# Tuning a helical minibinder against a YCII-related protein

The starting design is a 72-residue helical minibinder that lays its first helix across a YCII-related domain-containing protein from Bacteroidota. All the structures here are computer models, and every effect on binding is predicted from them rather than measured.

Target: MKKIMTLSILLLSFLTINTFAQETKKLTDGEMKTYYLVLLKKGNNRSQDSVTAMQIQTGHMAHINKMAADGKLNIAGPCLDDSDLRGIFILNVTSLEEAKALTEADPAVKAGRLIMEVHPWMSQKGASLK

Starting binder: PTNQEKFDLIWAVQDGPMDLGYMKLISKYLKKIGMTVDQAFDLIKEYATESLYQKFKKALLKYLEKARKENQ

On helix 1, Phe7, Ile10 and Gln14 cover target Pro78 and Leu80, Trp11 lodges between a target helix and strands, and Asp15 forms salt bridges with target Arg46 and Arg86. On helix 2, Tyr22 and Leu25 lean against the target helix bearing Ser50 and Met54. Binder Thr49, Ser51, Leu52 and Lys55 follow the target loop from Leu80 to Asp82.

## Trial 1: D15F

The first substitution puts a ring in place of Asp15, which pairs with target arginines. Predicted affinity is essentially unchanged, and the starting design remains the baseline. Phe15 gives up the salt bridges but settles against target Ile56, Gln57, His60, Ala108, Arg113 and Leu114, so new packing may offset the lost charge pairing.

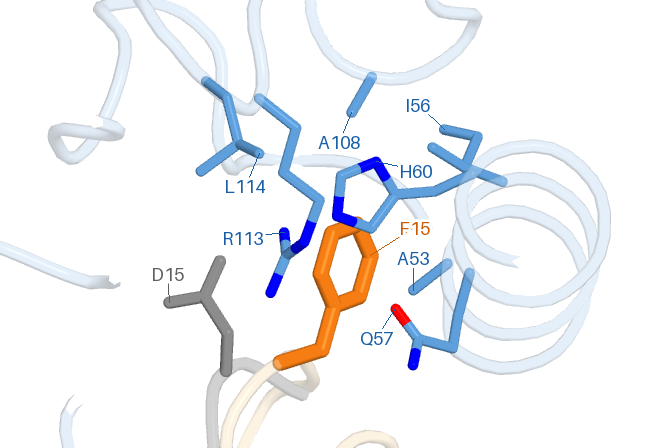
D15F near target Gln57, His60 and Arg113, with the old side chain gray, the new one orange and target residues blue. Here and below, any dashes link polar atoms that lie close in one sampled model; a bond that most other predictions lack is treated as absent in the text.

## Trial 2: F7Y and Y22R

Binder Phe7 rests on target Pro78, and Tyr22 covers target Ser50, Ala53 and Met54. Replacing both is expected to reduce affinity sharply. The binder can no longer be placed reliably. Both substitutions bring polarity to largely nonpolar contacts, and either could be responsible.

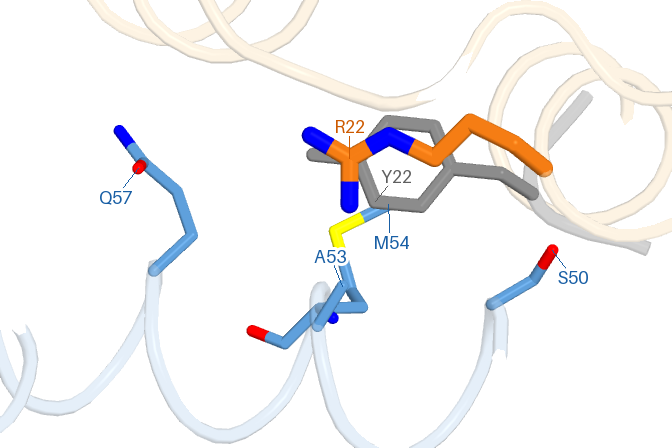
Y22R beside target Ser50, Ala53 and Met54.

## Trial 3: I10V, Y22S and I26V

Three binder side chains shrink: Ile10 on target Leu80, Tyr22 on the target helix, and Ile26 at the edge of target Met54. Predicted affinity falls steeply, and the binding geometry becomes uncertain. Loss of the tyrosine ring is a plausible cause, though the valines may contribute.

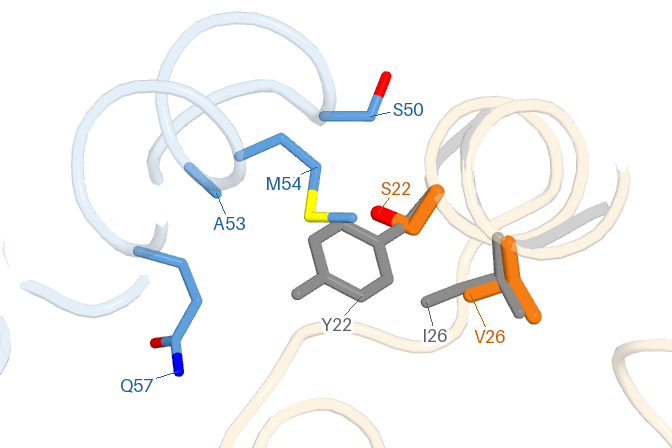
Y22S and I26V near target Ser50, Ala53 and Met54.

## Trial 4: Q4T, L25A and Y47F

Binder Leu25 spans target Ser50, Val51 and Met54, while Gln4 and Tyr47 only graze target Asn65 and Leu80, respectively. The combination is expected to reduce affinity. Ala25 reaches only target Met54 and the other two positions stay peripheral, which suggests that the shortened leucine is the main cost.

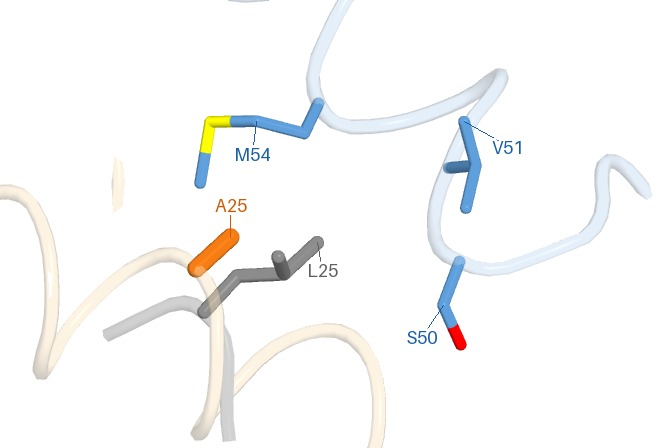
L25A facing target Ser50, Val51 and Met54.

## Trial 5: W11I

Binder Trp11 sits among target Leu40, His60, Met61, Ile64, Gly77 and Pro78. An isoleucine here is expected to reduce affinity. It retains packing only with target Pro78, alongside a backbone hydrogen bond to target Gln57, and the binder's contacts with target Leu80 thin out. The smaller side chain probably cannot fill the space the indole occupies.

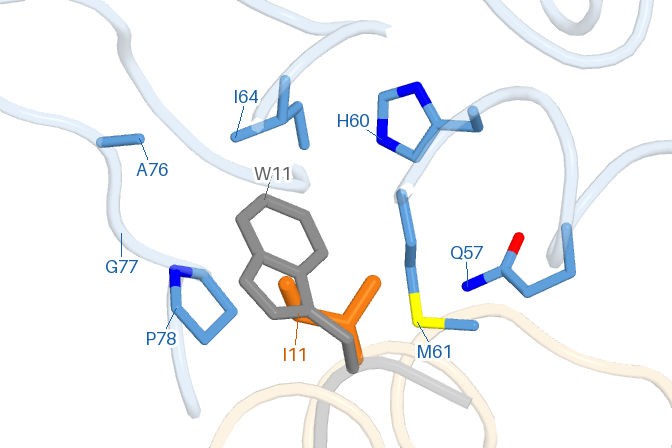
W11I among target His60, Met61, Ile64 and Pro78.

## Trial 6: D15A, G21K and A48Q

The salt-bridging Asp15 changes along with Gly21 and Ala48, which skim target Ser50 and Leu80. Modelled affinity drops. Ala15 keeps its backbone hydrogen bonds and meets target Gln57, while the other new residues remain marginal. Unlike phenylalanine, alanine may offer too little surface to repay the lost salt bridges.

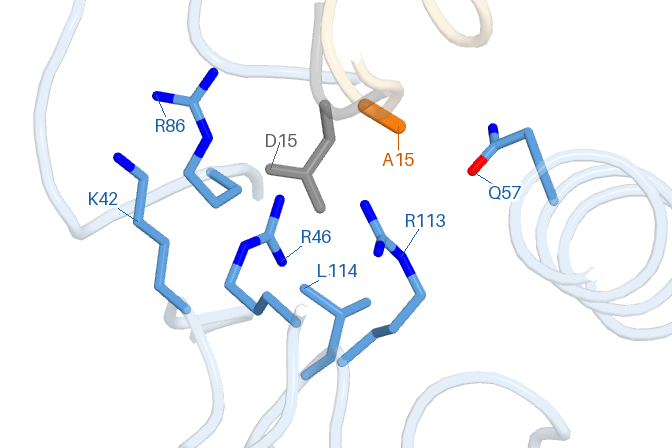
D15A near target Arg46, Gln57, Arg86 and Arg113.

## Trial 7: D8Y and Y22I

Binder Asp8 brushes target Met61, and Tyr22 lies over target Ser50, Ala53 and Met54. This pair is expected to reduce affinity greatly, and it yields no dependable placement. If position 22 is responsible, hydrophobic character alone cannot stand in for tyrosine's broad ring.

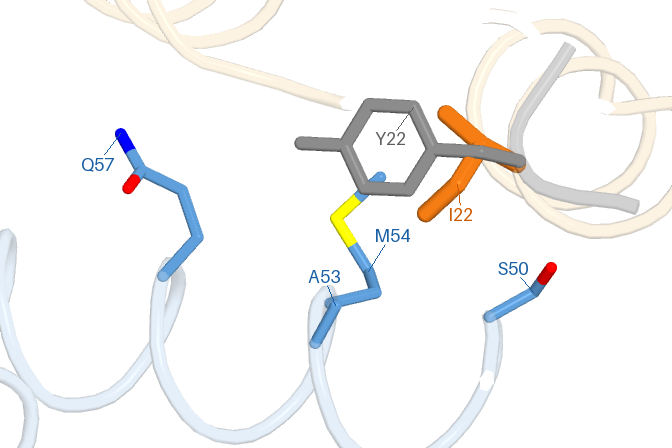
Y22I alongside target Ser50, Ala53 and Met54.

## Trial 8: D15Q, D19T and Y22D

These substitutions alter Asp15 at the target arginines, plus Asp19 and Tyr22, both hydrogen-bonded to target Ser50. Together they are expected to reduce affinity. Thr19 and Asp22 still bond to that serine, but the ring's packing disappears, and Gln15 forms no salt bridges. Either loss could explain the result.

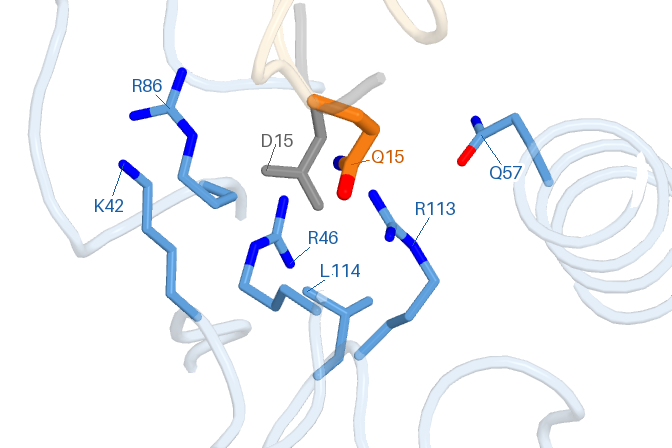
D15Q near target Arg46, Arg86 and Arg113.

## Trial 9: P17D

Pro17, in the loop after binder helix 1, touches target Ala53. Aspartate is expected to leave affinity about the same and is not kept. It forms a salt bridge with target Arg113, a gain perhaps cancelled by lost packing, including that of Ile10 on target Leu80.

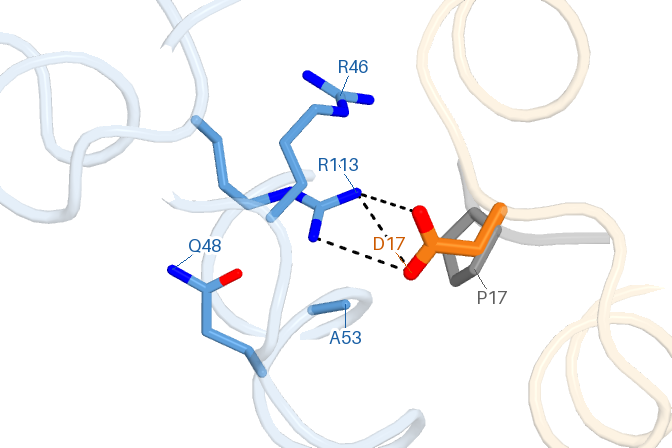
P17D with target Arg46, Ala53 and Arg113.

## Trial 10: L25V

Binder Leu25, seated on target Ser50, Val51 and Met54, now changes alone. Valine is expected to reduce affinity severely, leaving no trustworthy model of the complex. Its shorter reach and lower helix propensity may both matter, although the contacts do not explain why the alanine-containing variant suffers less.

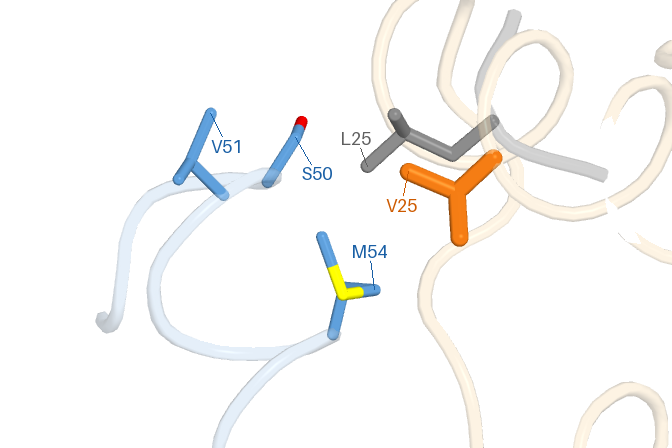
L25V opposite target Ser50, Val51 and Met54.

## Trial 11: D19N and T49L

Binder Asp19 hydrogen-bonds to target Ser50, while Thr49 pairs its backbone with that of target Leu80 and rests against target Asp81. Predicted affinity holds steady, as does the baseline. Asn19 and Leu49 preserve these interactions, which apparently need neither aspartate's charge nor threonine's hydroxyl.

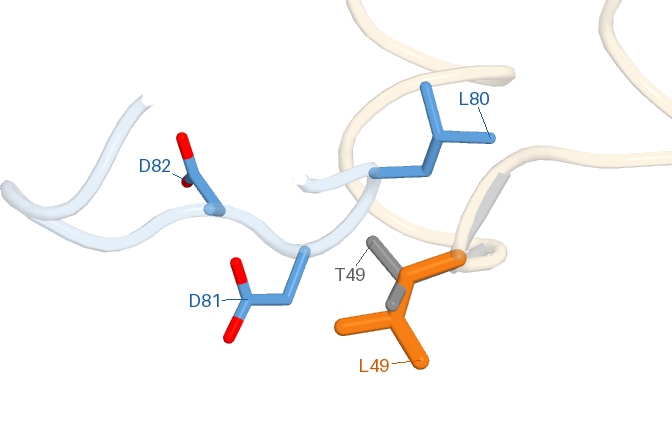
T49L beside target Leu80, Asp81 and Asp82.

## Trial 12: D8M, T49W and S51Q

Binder Asp8 scarcely reaches target Met61, Thr49 lies along the target loop, and Ser51 hydrogen-bonds to target Asp82. No appreciable affinity change is expected, so the starting design stays. Met8 contacts target Gln57, Thr58 and Met61, and Trp49 covers target Asp81 and Asp82. Hydrogen bonds at positions 49 and 51 vanish, possibly balancing that added packing.

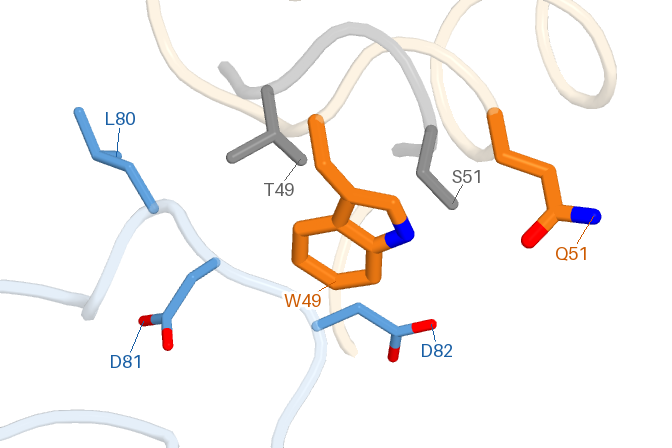
T49W and S51Q along target Leu80, Asp81 and Asp82.

## Trial 13: D19Y and L52F

Aromatic residues replace Asp19, bonded to target Ser50, and Leu52, which sits on target Leu80. The pair is expected to enhance affinity and enters the baseline. Tyr19 makes only glancing contacts, whereas Phe52 meets target Asp81 and binder Ala48 now packs against target Leu80. A closer fit along this loop is a reasonable explanation, though neither substitution is tested alone.

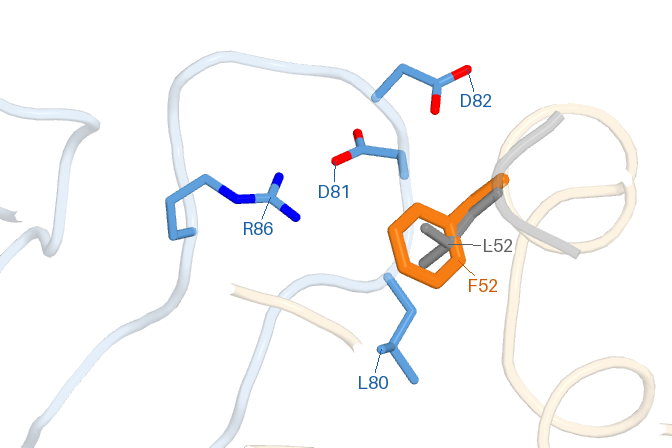
L52F near target Leu80, Asp81 and Arg86.

## Trial 14: A12Y and Q14W

Binder Ala12 lightly touches target Gln57 and Met61. Gln14 packs against target Pro78, Leu80 and Arg86, and its side chain hydrogen-bonds to the backbone of target Cys79 and Arg86. Enlarging both is expected to reduce affinity relative to the new baseline. Tyr12 gains helix contacts and a hydrogen bond to target Thr58, while Trp14 keeps glutamine's packing but loses its side-chain bonds. Those bonds may be worth more than the extra surface.

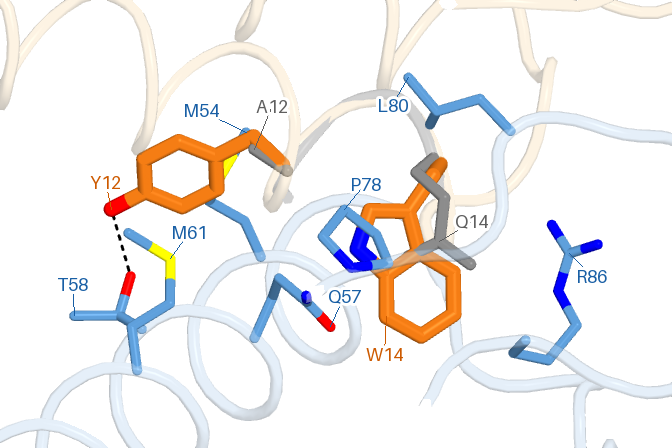
A12Y and Q14W with target Thr58, Met61, Pro78, Leu80 and Arg86.

## Trial 15: P17E

Binder Pro17, still against target Ala53, becomes glutamate. This substitution is expected to enhance affinity and is carried forward. Glu17 forms salt bridges with target Lys42 and Arg46, and binder Asp15 trades target Arg86 for Arg113. Glutamate's longer reach may explain why it helps where aspartate was neutral, although the two are tried on different baselines.

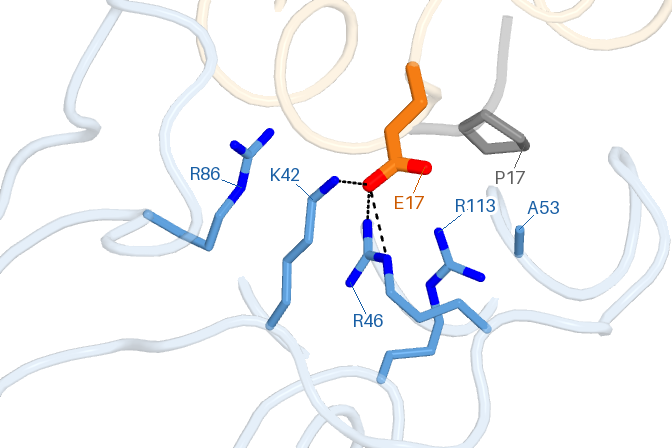
P17E among target Lys42, Arg46, Arg86 and Arg113.

## Trial 16: Y19N, Y29E and Y47F

Binder Tyr19 and Tyr29 have no persistent partner in the baseline, and Tyr47 just grazes target Leu80. Replacing all three is expected to enhance affinity, and they are adopted. Asn19 restores the hydrogen bond to target Ser50, and binder Ile26 closes onto target Met54. Glu29 makes no lasting contact and Phe47 remains peripheral. The restored bond may contribute, but its share cannot be separated.

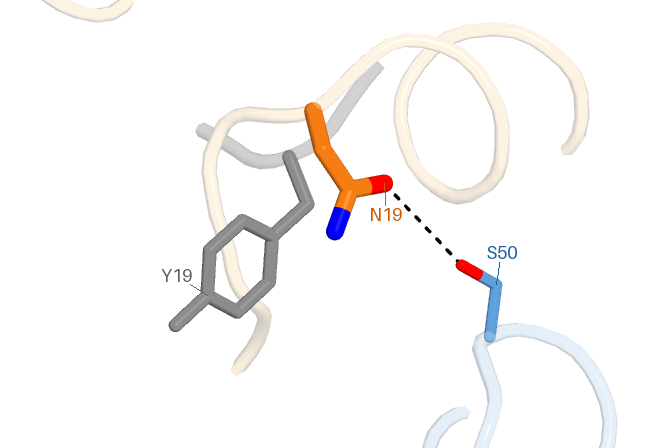
Y19N next to target Ser50.

## The resulting design and what the target favors

The best design carries P17E, D19N, Y29E, Y47F and L52F, and its predicted affinity is far higher than the starting design's, with a confidently modelled interface.

Final binder: PTNQEKFDLIWAVQDGEMNLGYMKLISKELKKIGMTVDQAFDLIKEFATESFYQKFKKALLKYLEKARKENQ

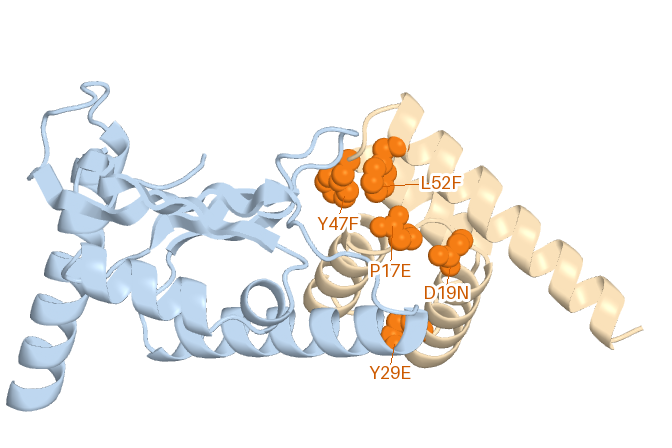
The final complex, with the target pale blue, the binder pale orange and side chains that differ from the start as orange spheres.

The predictions favor a large aromatic at binder position 11, where tryptophan fits between target Met61, Ile64 and Pro78, flanked by binder Phe7 and Ile10. They also favor leucine at 25 and, on the evidence of combined substitutions, tyrosine at 22 over the target helix and glutamine at 14 bonded to the target backbone.

The target's basic patch appears to suit glutamate at binder position 17, and either aspartate or a well-packed phenylalanine at 15. Asparagine at 19 and phenylalanine at 52 belong to favorable combinations, while position 49 tolerates larger residues. The changes to avoid, by these predictions, are shrinking binder Trp11 or Leu25 and, less certainly, removing the ring at 22, placing alanine or glutamine at 15, or exchanging the hydrogen bonds of Gln14 for bulk.